Reading an antibody interface on a YCII-related protein

The target is a YCII-related domain-containing protein from Actinoplanes, and the sequence used here may be just one domain of it. The site combines a helical face, rich in charged side chains with hydrophobic ones between them, with neighboring loops and the chain's tail.

Target sequence: MYLMISTYRAPLEQVDEARTAHLAFVDELQRAGVLVSAGRQDPPVGGILLLDVESEARAHELLADDPYVRQGLADYAATGWLPTRGVLADWKSPTA

The binder is an antibody Fv with a heavy chain (HC) and a light chain (LC).

Starting design: VH: QVQLVQSGAEVKKPGSSVKVSCKASGYKIANYLTHWVRQAPGQGLEWIGWILLFKRKTEYNEKFKGKATITADESTNTAYMELSSLRSEDTAVYYCARLLTVGLTSYWGQGTLVTVSS VL: DIQMTQSPSTLSASVGDRVTITCRSSQSLLYSNGNYYLEWYQQKPGKAPKLLIYKASNLASGVPARFSGSGSGTEFTLTISSLQPDDFATYYCFQHLNRRATFGQGTKVEVK

Predicted starting complex, target first:
């Protein structure tokens, strides 16, 4: 799994103008069974997406199509993660 | 710019097979669902199945299991649908599509007419 | 599989009319995230379908505001508030709640 943490590069008001398109993108990931979890950071300086993909390169390739990235409103940083405890330790893709 | 371009029309005899191609441009086909849909002359739309190549997953309408085989090739950015044991009832226009995209719209190929006749 | 039933099958209307098309599913289209995975498509002869409405009520990009979608659970509606000449076409509802998707049988809107 890859923890994808975004940092906003524009004021929140400008980021939010693209939010409808961004949420459609996140919905597409969820419907494909790629998205384990998503949320906005608190305070709202970026977002967090946990992706079930095979590599960091694949995670960045998918997220290159995020409207926030395409419009220069956010950048993602990746951290590989292997859940060993909690509800995600046995997570399986709902489309699998 | 996102575009799906399908292979040309085919005329086939009953019992043969056909493989329709769907080449994507403007995005990596492996990263998104590609749907296949058919429409027989004068009839409604009928969903066949989808592929998500990077997850190696396919799903089929039960009616098309054993009839249709959906594949894709990342190196050519192309999806395929093969129909086997063709019958006259398989005469239809076949579409590939990427549905519900980040652009808040859908993208469809131009359609491929497959005609099955003696 | 989820069955989708549209009504009416054919509708005769004039420019300026309010047009309403209904779609019923054999089970709820509510997904775990609170969205209804129900879409409306427009198709003209010899052309690929065009997305009008996604998630039951959201207008797709570039679609005129006279189109709207509503409904929940198992019953959904497409409304054209004032029919225009460009709107004579066949309309399909489409569900993709689970792994398998289904089109409704279609509603042809034709000149009265």
């Amino acid at each position: 799994m890859y923890l994808m943490i975004s940092t906003y590069r524009a004021p929140l008001e400008q980021v939010d103008e693209a939010r409808t398109a961004h949420l459609a993108f996140v919905d597409e990931l969820q419907r494909a069974g790629v998205l384990v979890s998503a949320g906005r950071q608190d305070p709202p300086v970026g977002g967090i997406l946990l992706l079930d993909v095979e590599s960091e390169a694949r995670a960045h390739e998918l997220l290159a199509d995020d409207p926030y990235v395409r419009q220069g409103l956010a950048d993602y940083a990746a951290t590989g993660w292997l859940p060993t405890r909690g509800v995600l330790a046995d997570w399986k893709s709902p489309t699998a | 710019q996102v575009q799906l371009v399908q292979s040309g029309a085919e005329v086939k005899k009953p019992g043969s097979s056909v493989k329709v191609s769907c080449k994507a441009s403007g995005y990596k086909i492996a990263n998104y669902l590609t749907h296949w849909v058919r429409q027989a002359p004068g009839q409604g739309l009928e969903w066949i199945g989808w592929i998500l190549l990077f997850k190696r997953k396919t799903e089929y309408n039960e009616k098309f299991k054993g009839k249709a085989t959906i594949t894709a090739d990342e190196s050519t950015n192309t999806a395929y649908m093969e129909l086997s044991s063709l019958r006259s009832e398989d005469t239809a226009v076949y579409y590939c599509a990427r549905l519900l995209t980040v652009g808040l719209t859908s993208y469809w190929g131009q359609g491929t007419l497959v005609t099955v006749s003696s | 599989d989820i069955q989708m039933t549209q009504s009416p099958s054919t509708l005769s209307a004039s420019v300026g009319d309010r047009v309403t098309i209904t779609c019923r599913s054999s089970q709820s289209l509510l997904y775990s995230n609170g969205n209804y995975y129900l879409e409306w498509y427009q198709q003209k002869p010899g052309k690929a379908p065009k997305l009008l409405i996604y998630k039951a009520s959201n207008l797709a990009s570039g679609v005129p505001a006279r189109f709207s979608g509503s409904g929940s659970g198992t019953e959904f509606t497409l409304t054209i508030s004032s029919l225009q000449p460009d709107d004579f076409a066949t309309y399909y509802c489409f569900q993709h709640l689970n792994r398998r998707a289904t089109f409704g049988q279609g509603t042809k809107v034709e000149v009265k």

Numbering runs sequentially along each chain, and residues without HC or LC belong to the target. All structures and outcomes here come from computer modelling, not from measurement. Each variant is compared with the working design, the best one so far.

HC Lys57 rests against Ala96 in the target's tail, while LC Tyr37 hydrogen-bonds to Asp27 and lies against Arg31. What happens with HC Lys57 to Arg and LC Tyr37 to Asn? Predicted binding is much stronger, and this becomes the working design. The arginine adds hydrogen bonds to Thr95. The asparagine only grazes Arg31, but salt bridges appear from LC Glu39 to Arg31 and from LC Lys55 to Asp27. Removing the bulky ring may let those charges meet, though either edit could be responsible for the gain.

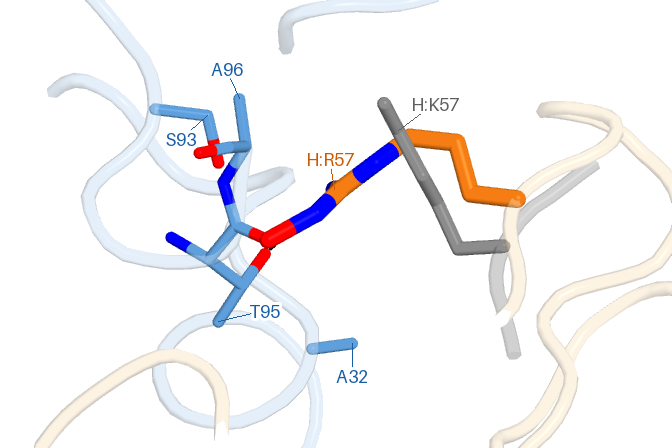
HC Lys57 to Arg near Ala32, Ser93, Thr95 and Ala96, with the old side chain gray, the new one orange and the target's residues blue. Dashes in these pictures mark polar contacts in a single prediction; a bond that most other predictions lack is treated as absent in the text.

HC Leu52 makes slight contact with Ala32 and Val34, as HC Leu99 does with Glu28. How do HC Leu52 to Ile and HC Leu99 to Arg fare? The pair is predicted to be very damaging. The model cannot place this variant reliably, so no new contacts can be read. An arginine near a glutamate sounds attractive, but these leucines may matter more for shaping their own loops.

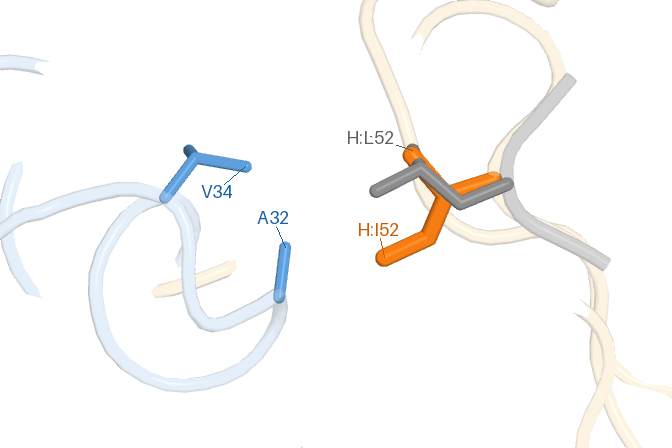
HC Leu52 to Ile beside Ala32 and Val34, with the variant laid onto the working design's pose.

HC Phe54 nestles among Val34, Val53, Arg58 and Leu62, and HC Leu100 lies against Asp27 and Arg31. What follows from HC Phe54 to Asp with HC Leu100 to Tyr? The calculation strongly disfavors the variant and again finds no dependable pose. Putting a charge into a largely hydrophobic patch is a plausible cause, even with Arg58 nearby, but the tyrosine may contribute.

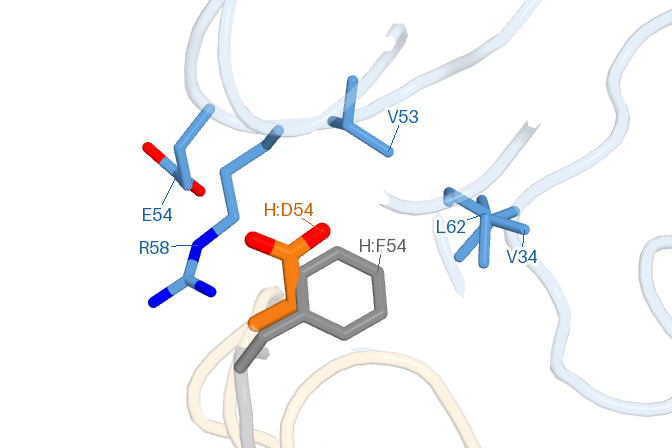
HC Phe54 to Asp among Val34, Val53, Glu54, Arg58 and Leu62.

HC Thr101 brushes Ala24 and Glu28. What if HC Thr101 to Arg is combined with HC Leu52 to Met, at the position bordering Ala32 and Val34? This is predicted to be very harmful, and the binding arrangement is too uncertain to interpret. There may be no room for arginine against the helix, although the methionine could also be at fault.

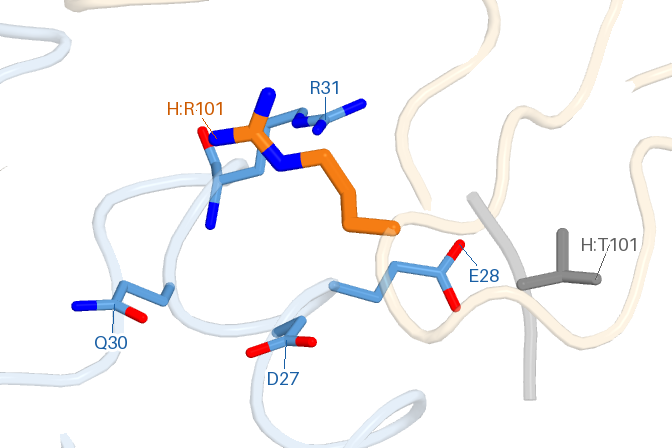
HC Thr101 to Arg near Asp27, Glu28, Gln30 and Arg31, with the variant laid onto the working design's pose.

HC Leu100 sits against Asp27 and Arg31, and LC His96 also touches Arg31. What do HC Leu100 to Phe and LC His96 to Phe bring? They are predicted to be advantageous, and both are carried forward. HC Phe100 settles on Ala24, LC Phe96 keeps the Arg31 contact, and the backbone of HC Val102 gains a hydrogen bond to Glu28. Flat rings can cover a small alanine or lie along an arginine, which may explain their joint benefit.

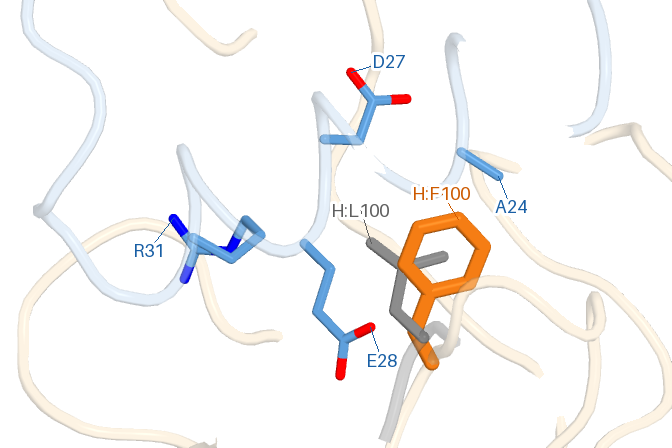
HC Leu100 to Phe with Ala24, Asp27, Glu28 and Arg31.

HC Trp50 leans on Thr95, and LC Phe96 on Arg31. What comes of HC Trp50 to Thr and LC Phe96 to Gln? The edits are predicted to be tolerated, with no real gain, so the working design stays. The threonine has no lasting target contact, while the glutamine still meets Arg31. HC Arg57 loses some hold on the tail, but LC Asn98 now reaches Pro94 and Thr95, perhaps compensating.

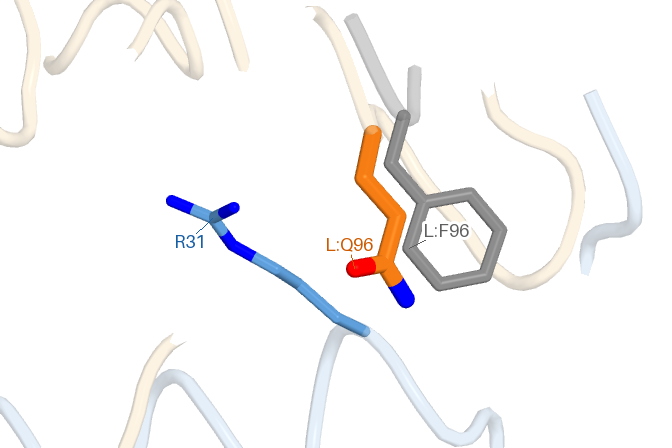
LC Phe96 to Gln beside Arg31.

HC Leu33 covers Ala32, and LC Ser32 hydrogen-bonds to Gln30. How does the interface take HC Leu33 to Lys and LC Ser32 to Asn? Predicted binding is far weaker. The lysine keeps Ala32 and bonds to the backbone of Arg31 and Thr95, but the asparagine loses the Gln30 bond, and HC Phe54 slips off Leu62. The new hydrogen bonds may not repay the cost of tucking a charge into the interface.

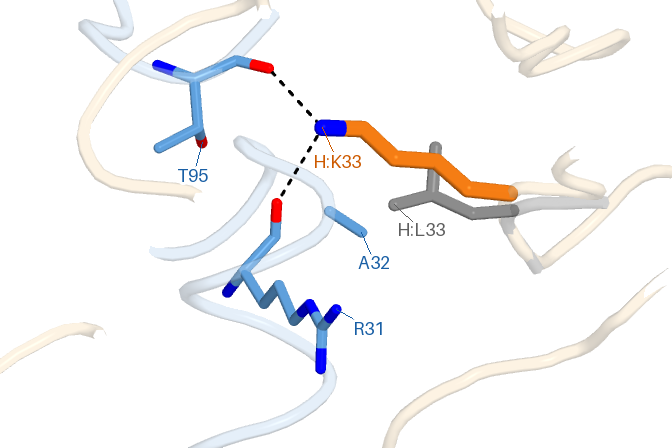
HC Leu33 to Lys with Arg31, Ala32 and Thr95.

HC Leu104 skims Thr20 and Ala24, while LC Tyr31 rests on Gln30. What about HC Leu104 to Lys with LC Tyr31 to Lys? The result is strongly disfavored by the calculation. HC Lys104 lies against Thr20 and Ala24, but LC Lys31 hardly reaches Gln30. Neither charge finds an acidic partner, and the loss of the tyrosine's broad surface may add to the cost.

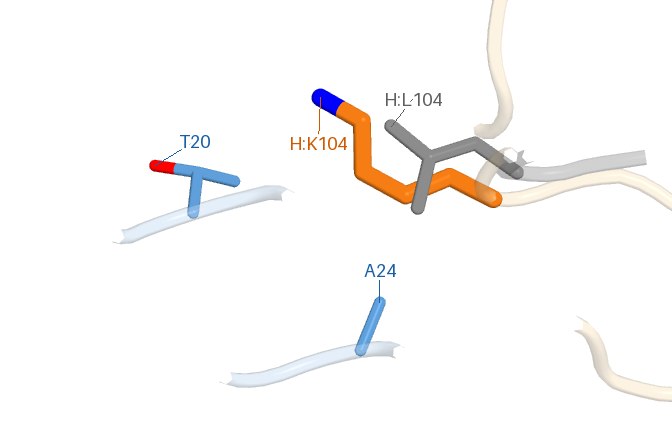
HC Leu104 to Lys near Thr20 and Ala24.

HC Thr101 now presses against Glu28. What does HC Thr101 to Gly do on its own? It is predicted to be helpful and joins the working design. The glycine only lightly touches Ala24, Phe25 and Glu28, while HC Leu104 settles onto Thr20. Having no side chain probably lets the loop fit the helix more comfortably, which agrees with the poor showing of the variant carrying arginine here.

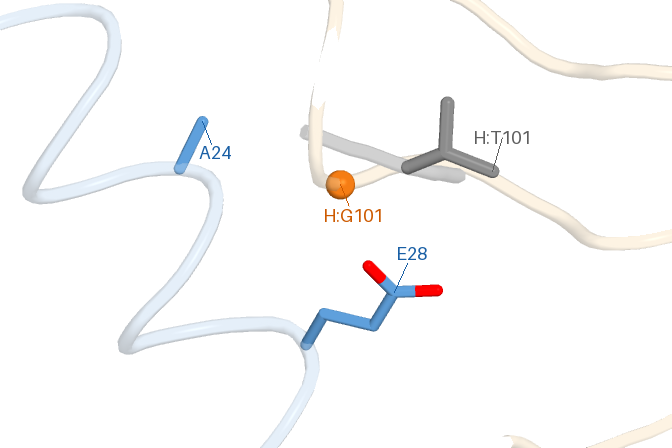
HC Thr101 to Gly beside Ala24 and Glu28.

HC Phe54 lies on Val34, Val53 and Arg58, and HC Leu104 on Thr20. Where do HC Phe54 to Ile and HC Leu104 to Gln lead? Predicted binding is weaker. The glutamine touches Thr20 and Ala21, but the isoleucine keeps only Arg58, and HC Lys55 leaves Val34. Taken with the aspartate variant, this suggests that the patch needs a ring's reach as well as hydrophobicity, though neither edit at HC position 54 is tested alone.

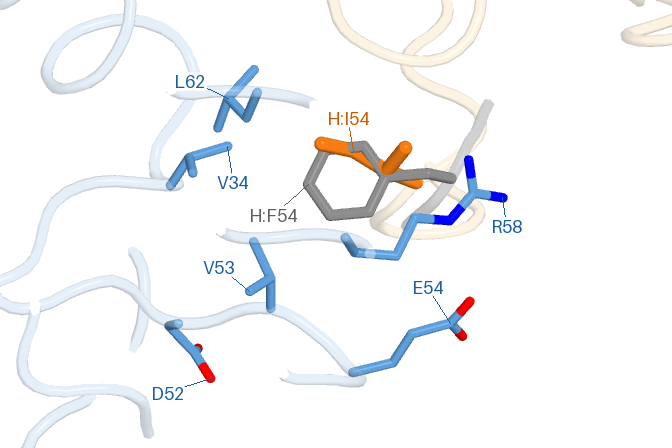
HC Phe54 to Ile among Val34, Asp52, Val53, Glu54, Arg58 and Leu62.

HC Tyr32 touches Glu28 and hydrogen-bonds to Asp65. What is the effect of HC Tyr32 to Lys together with HC Leu104 to Ala, at the Thr20 contact? The pair is predicted to be harmless but no better, and is not kept. The lysine forms salt bridges with Glu28 and Asp65, while the alanine gives up Thr20, and the HC Val102 bond to Glu28 disappears. Gains and losses may simply cancel.

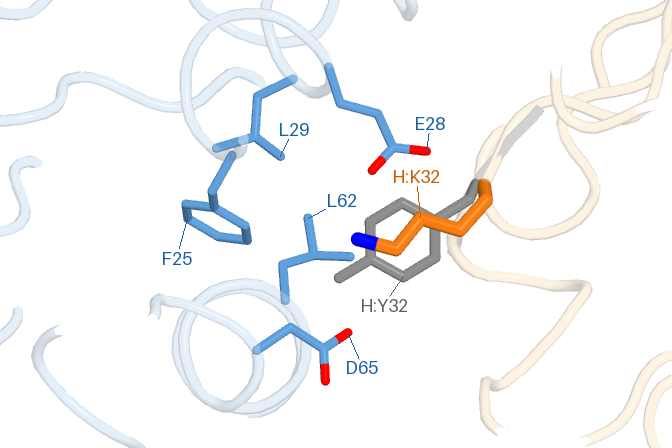
HC Tyr32 to Lys with Phe25, Glu28, Leu29, Leu62 and Asp65.

Starting again from HC Tyr32 on Glu28 and Asp65, and LC Phe96 on Arg31, what do HC Tyr32 to Phe and LC Phe96 to Trp change? Predicted binding is about the same, so the working design stands. The phenylalanine cannot hydrogen-bond but nestles against Phe25, Leu29, Leu62 and Asp65, and HC Arg98 pairs with Asp65. The tryptophan still touches Arg31. Both positions seem to accept several chemistries.

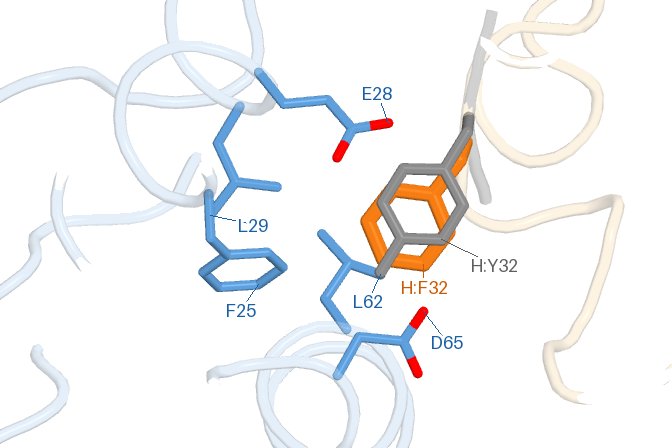
HC Tyr32 to Phe with Phe25, Glu28, Leu29, Leu62 and Asp65.

HC Arg57 hydrogen-bonds to the backbone of Thr95 and Ala96. How does HC Arg57 to Tyr compare? This single edit is predicted to be harmful. The ring lies against Ser93, Thr95 and Ala96 but makes neither bond. Arginine's several hydrogen-bond donors probably suit the tail's exposed backbone better than a ring does.

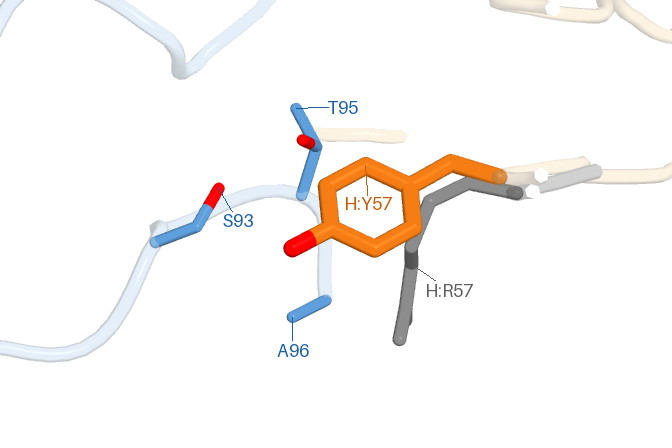
HC Arg57 to Tyr near Ser93, Thr95 and Ala96.

LC Glu39 forms a salt bridge with Arg31, and LC Lys55 with Asp27. What happens under LC Glu39 to Asn and LC Lys55 to Gly? The change is predicted to be severely damaging. Neither replacement keeps steady contact with the target, and HC Val102 and HC Leu104 also lose contacts with the helix. The two bridges probably anchor this face, though their separate contributions are unknown.

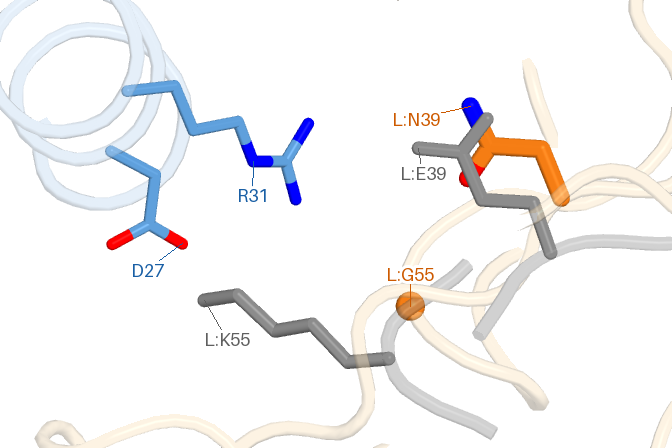
LC Lys55 to Gly and LC Glu39 to Asn, with Asp27 and Arg31.

HC Ala30 has no lasting target contact, and HC Leu33 covers Ala32. What do HC Ala30 to Phe and HC Leu33 to Ile produce? Predicted binding is much weaker. The phenylalanine reaches Arg58 and the isoleucine still covers Ala32, but hydrogen bonds from HC Asn31 to Glu61 and from LC Arg99 to Ala96 vanish. Added bulk or branching may distort the loop, but the contacts do not fully explain so large a drop.

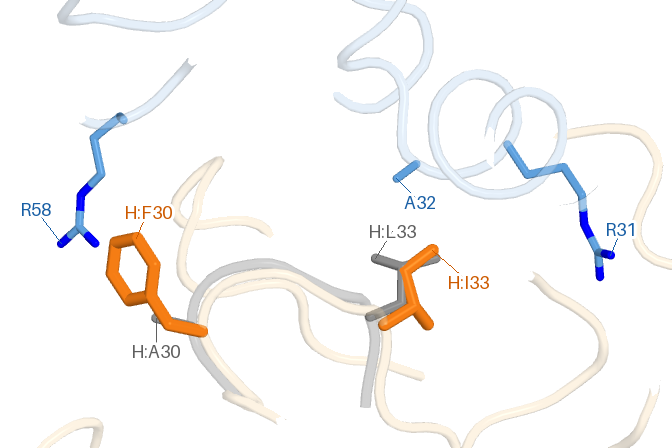
HC Leu33 to Ile and HC Ala30 to Phe, with Arg31, Ala32 and Arg58.

The best design overall is therefore the working design, carrying HC Arg57, HC Phe100, HC Gly101, LC Asn37 and LC Phe96. Its interface is modelled with confidence, and its predicted binding is much stronger than that of the starting design.

Final design: VH: QVQLVQSGAEVKKPGSSVKVSCKASGYKIANYLTHWVRQAPGQGLEWIGWILLFKRRTEYNEKFKGKATITADESTNTAYMELSSLRSEDTAVYYCARLFGVGLTSYWGQGTLVTVSS VL: DIQMTQSPSTLSASVGDRVTITCRSSQSLLYSNGNYNLEWYQQKPGKAPKLLIYKASNLASGVPARFSGSGSGTEFTLTISSLQPDDFATYYCFQFLNRRATFGQGTKVEVK

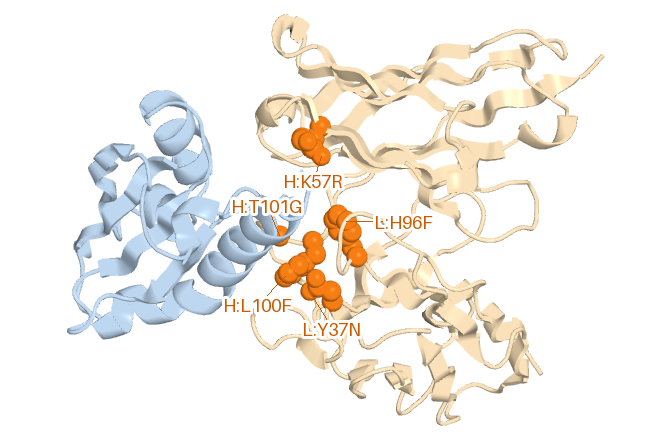
The whole final complex, with the target pale blue, the binder pale orange and side chains that differ from the start shown as orange spheres.

What does this target want from a binder? The predictions favor complementary charges along its helix, with LC Glu39 facing Arg31 and LC Lys55 facing Asp27. They favor arginine at HC position 57 for the tail's backbone and glycine at HC position 101, close against the helix. Less directly, since these were edited in pairs, they favor HC Phe54 on the Val34 and Val53 patch, HC Leu33 over Ala32, HC Phe100 over Ala24 and LC Tyr31 at Gln30. HC position 32 and LC position 96 appear flexible in their demands.

The predictions argue against removing the two salt bridges, placing charges where they lack a partner or meet hydrophobic surface, and trading the tail's hydrogen bonds for packing alone. Leucines with little target contact, such as HC Leu52 and HC Leu99, also deserve caution, since no variant replacing them is modelled with a reliable pose.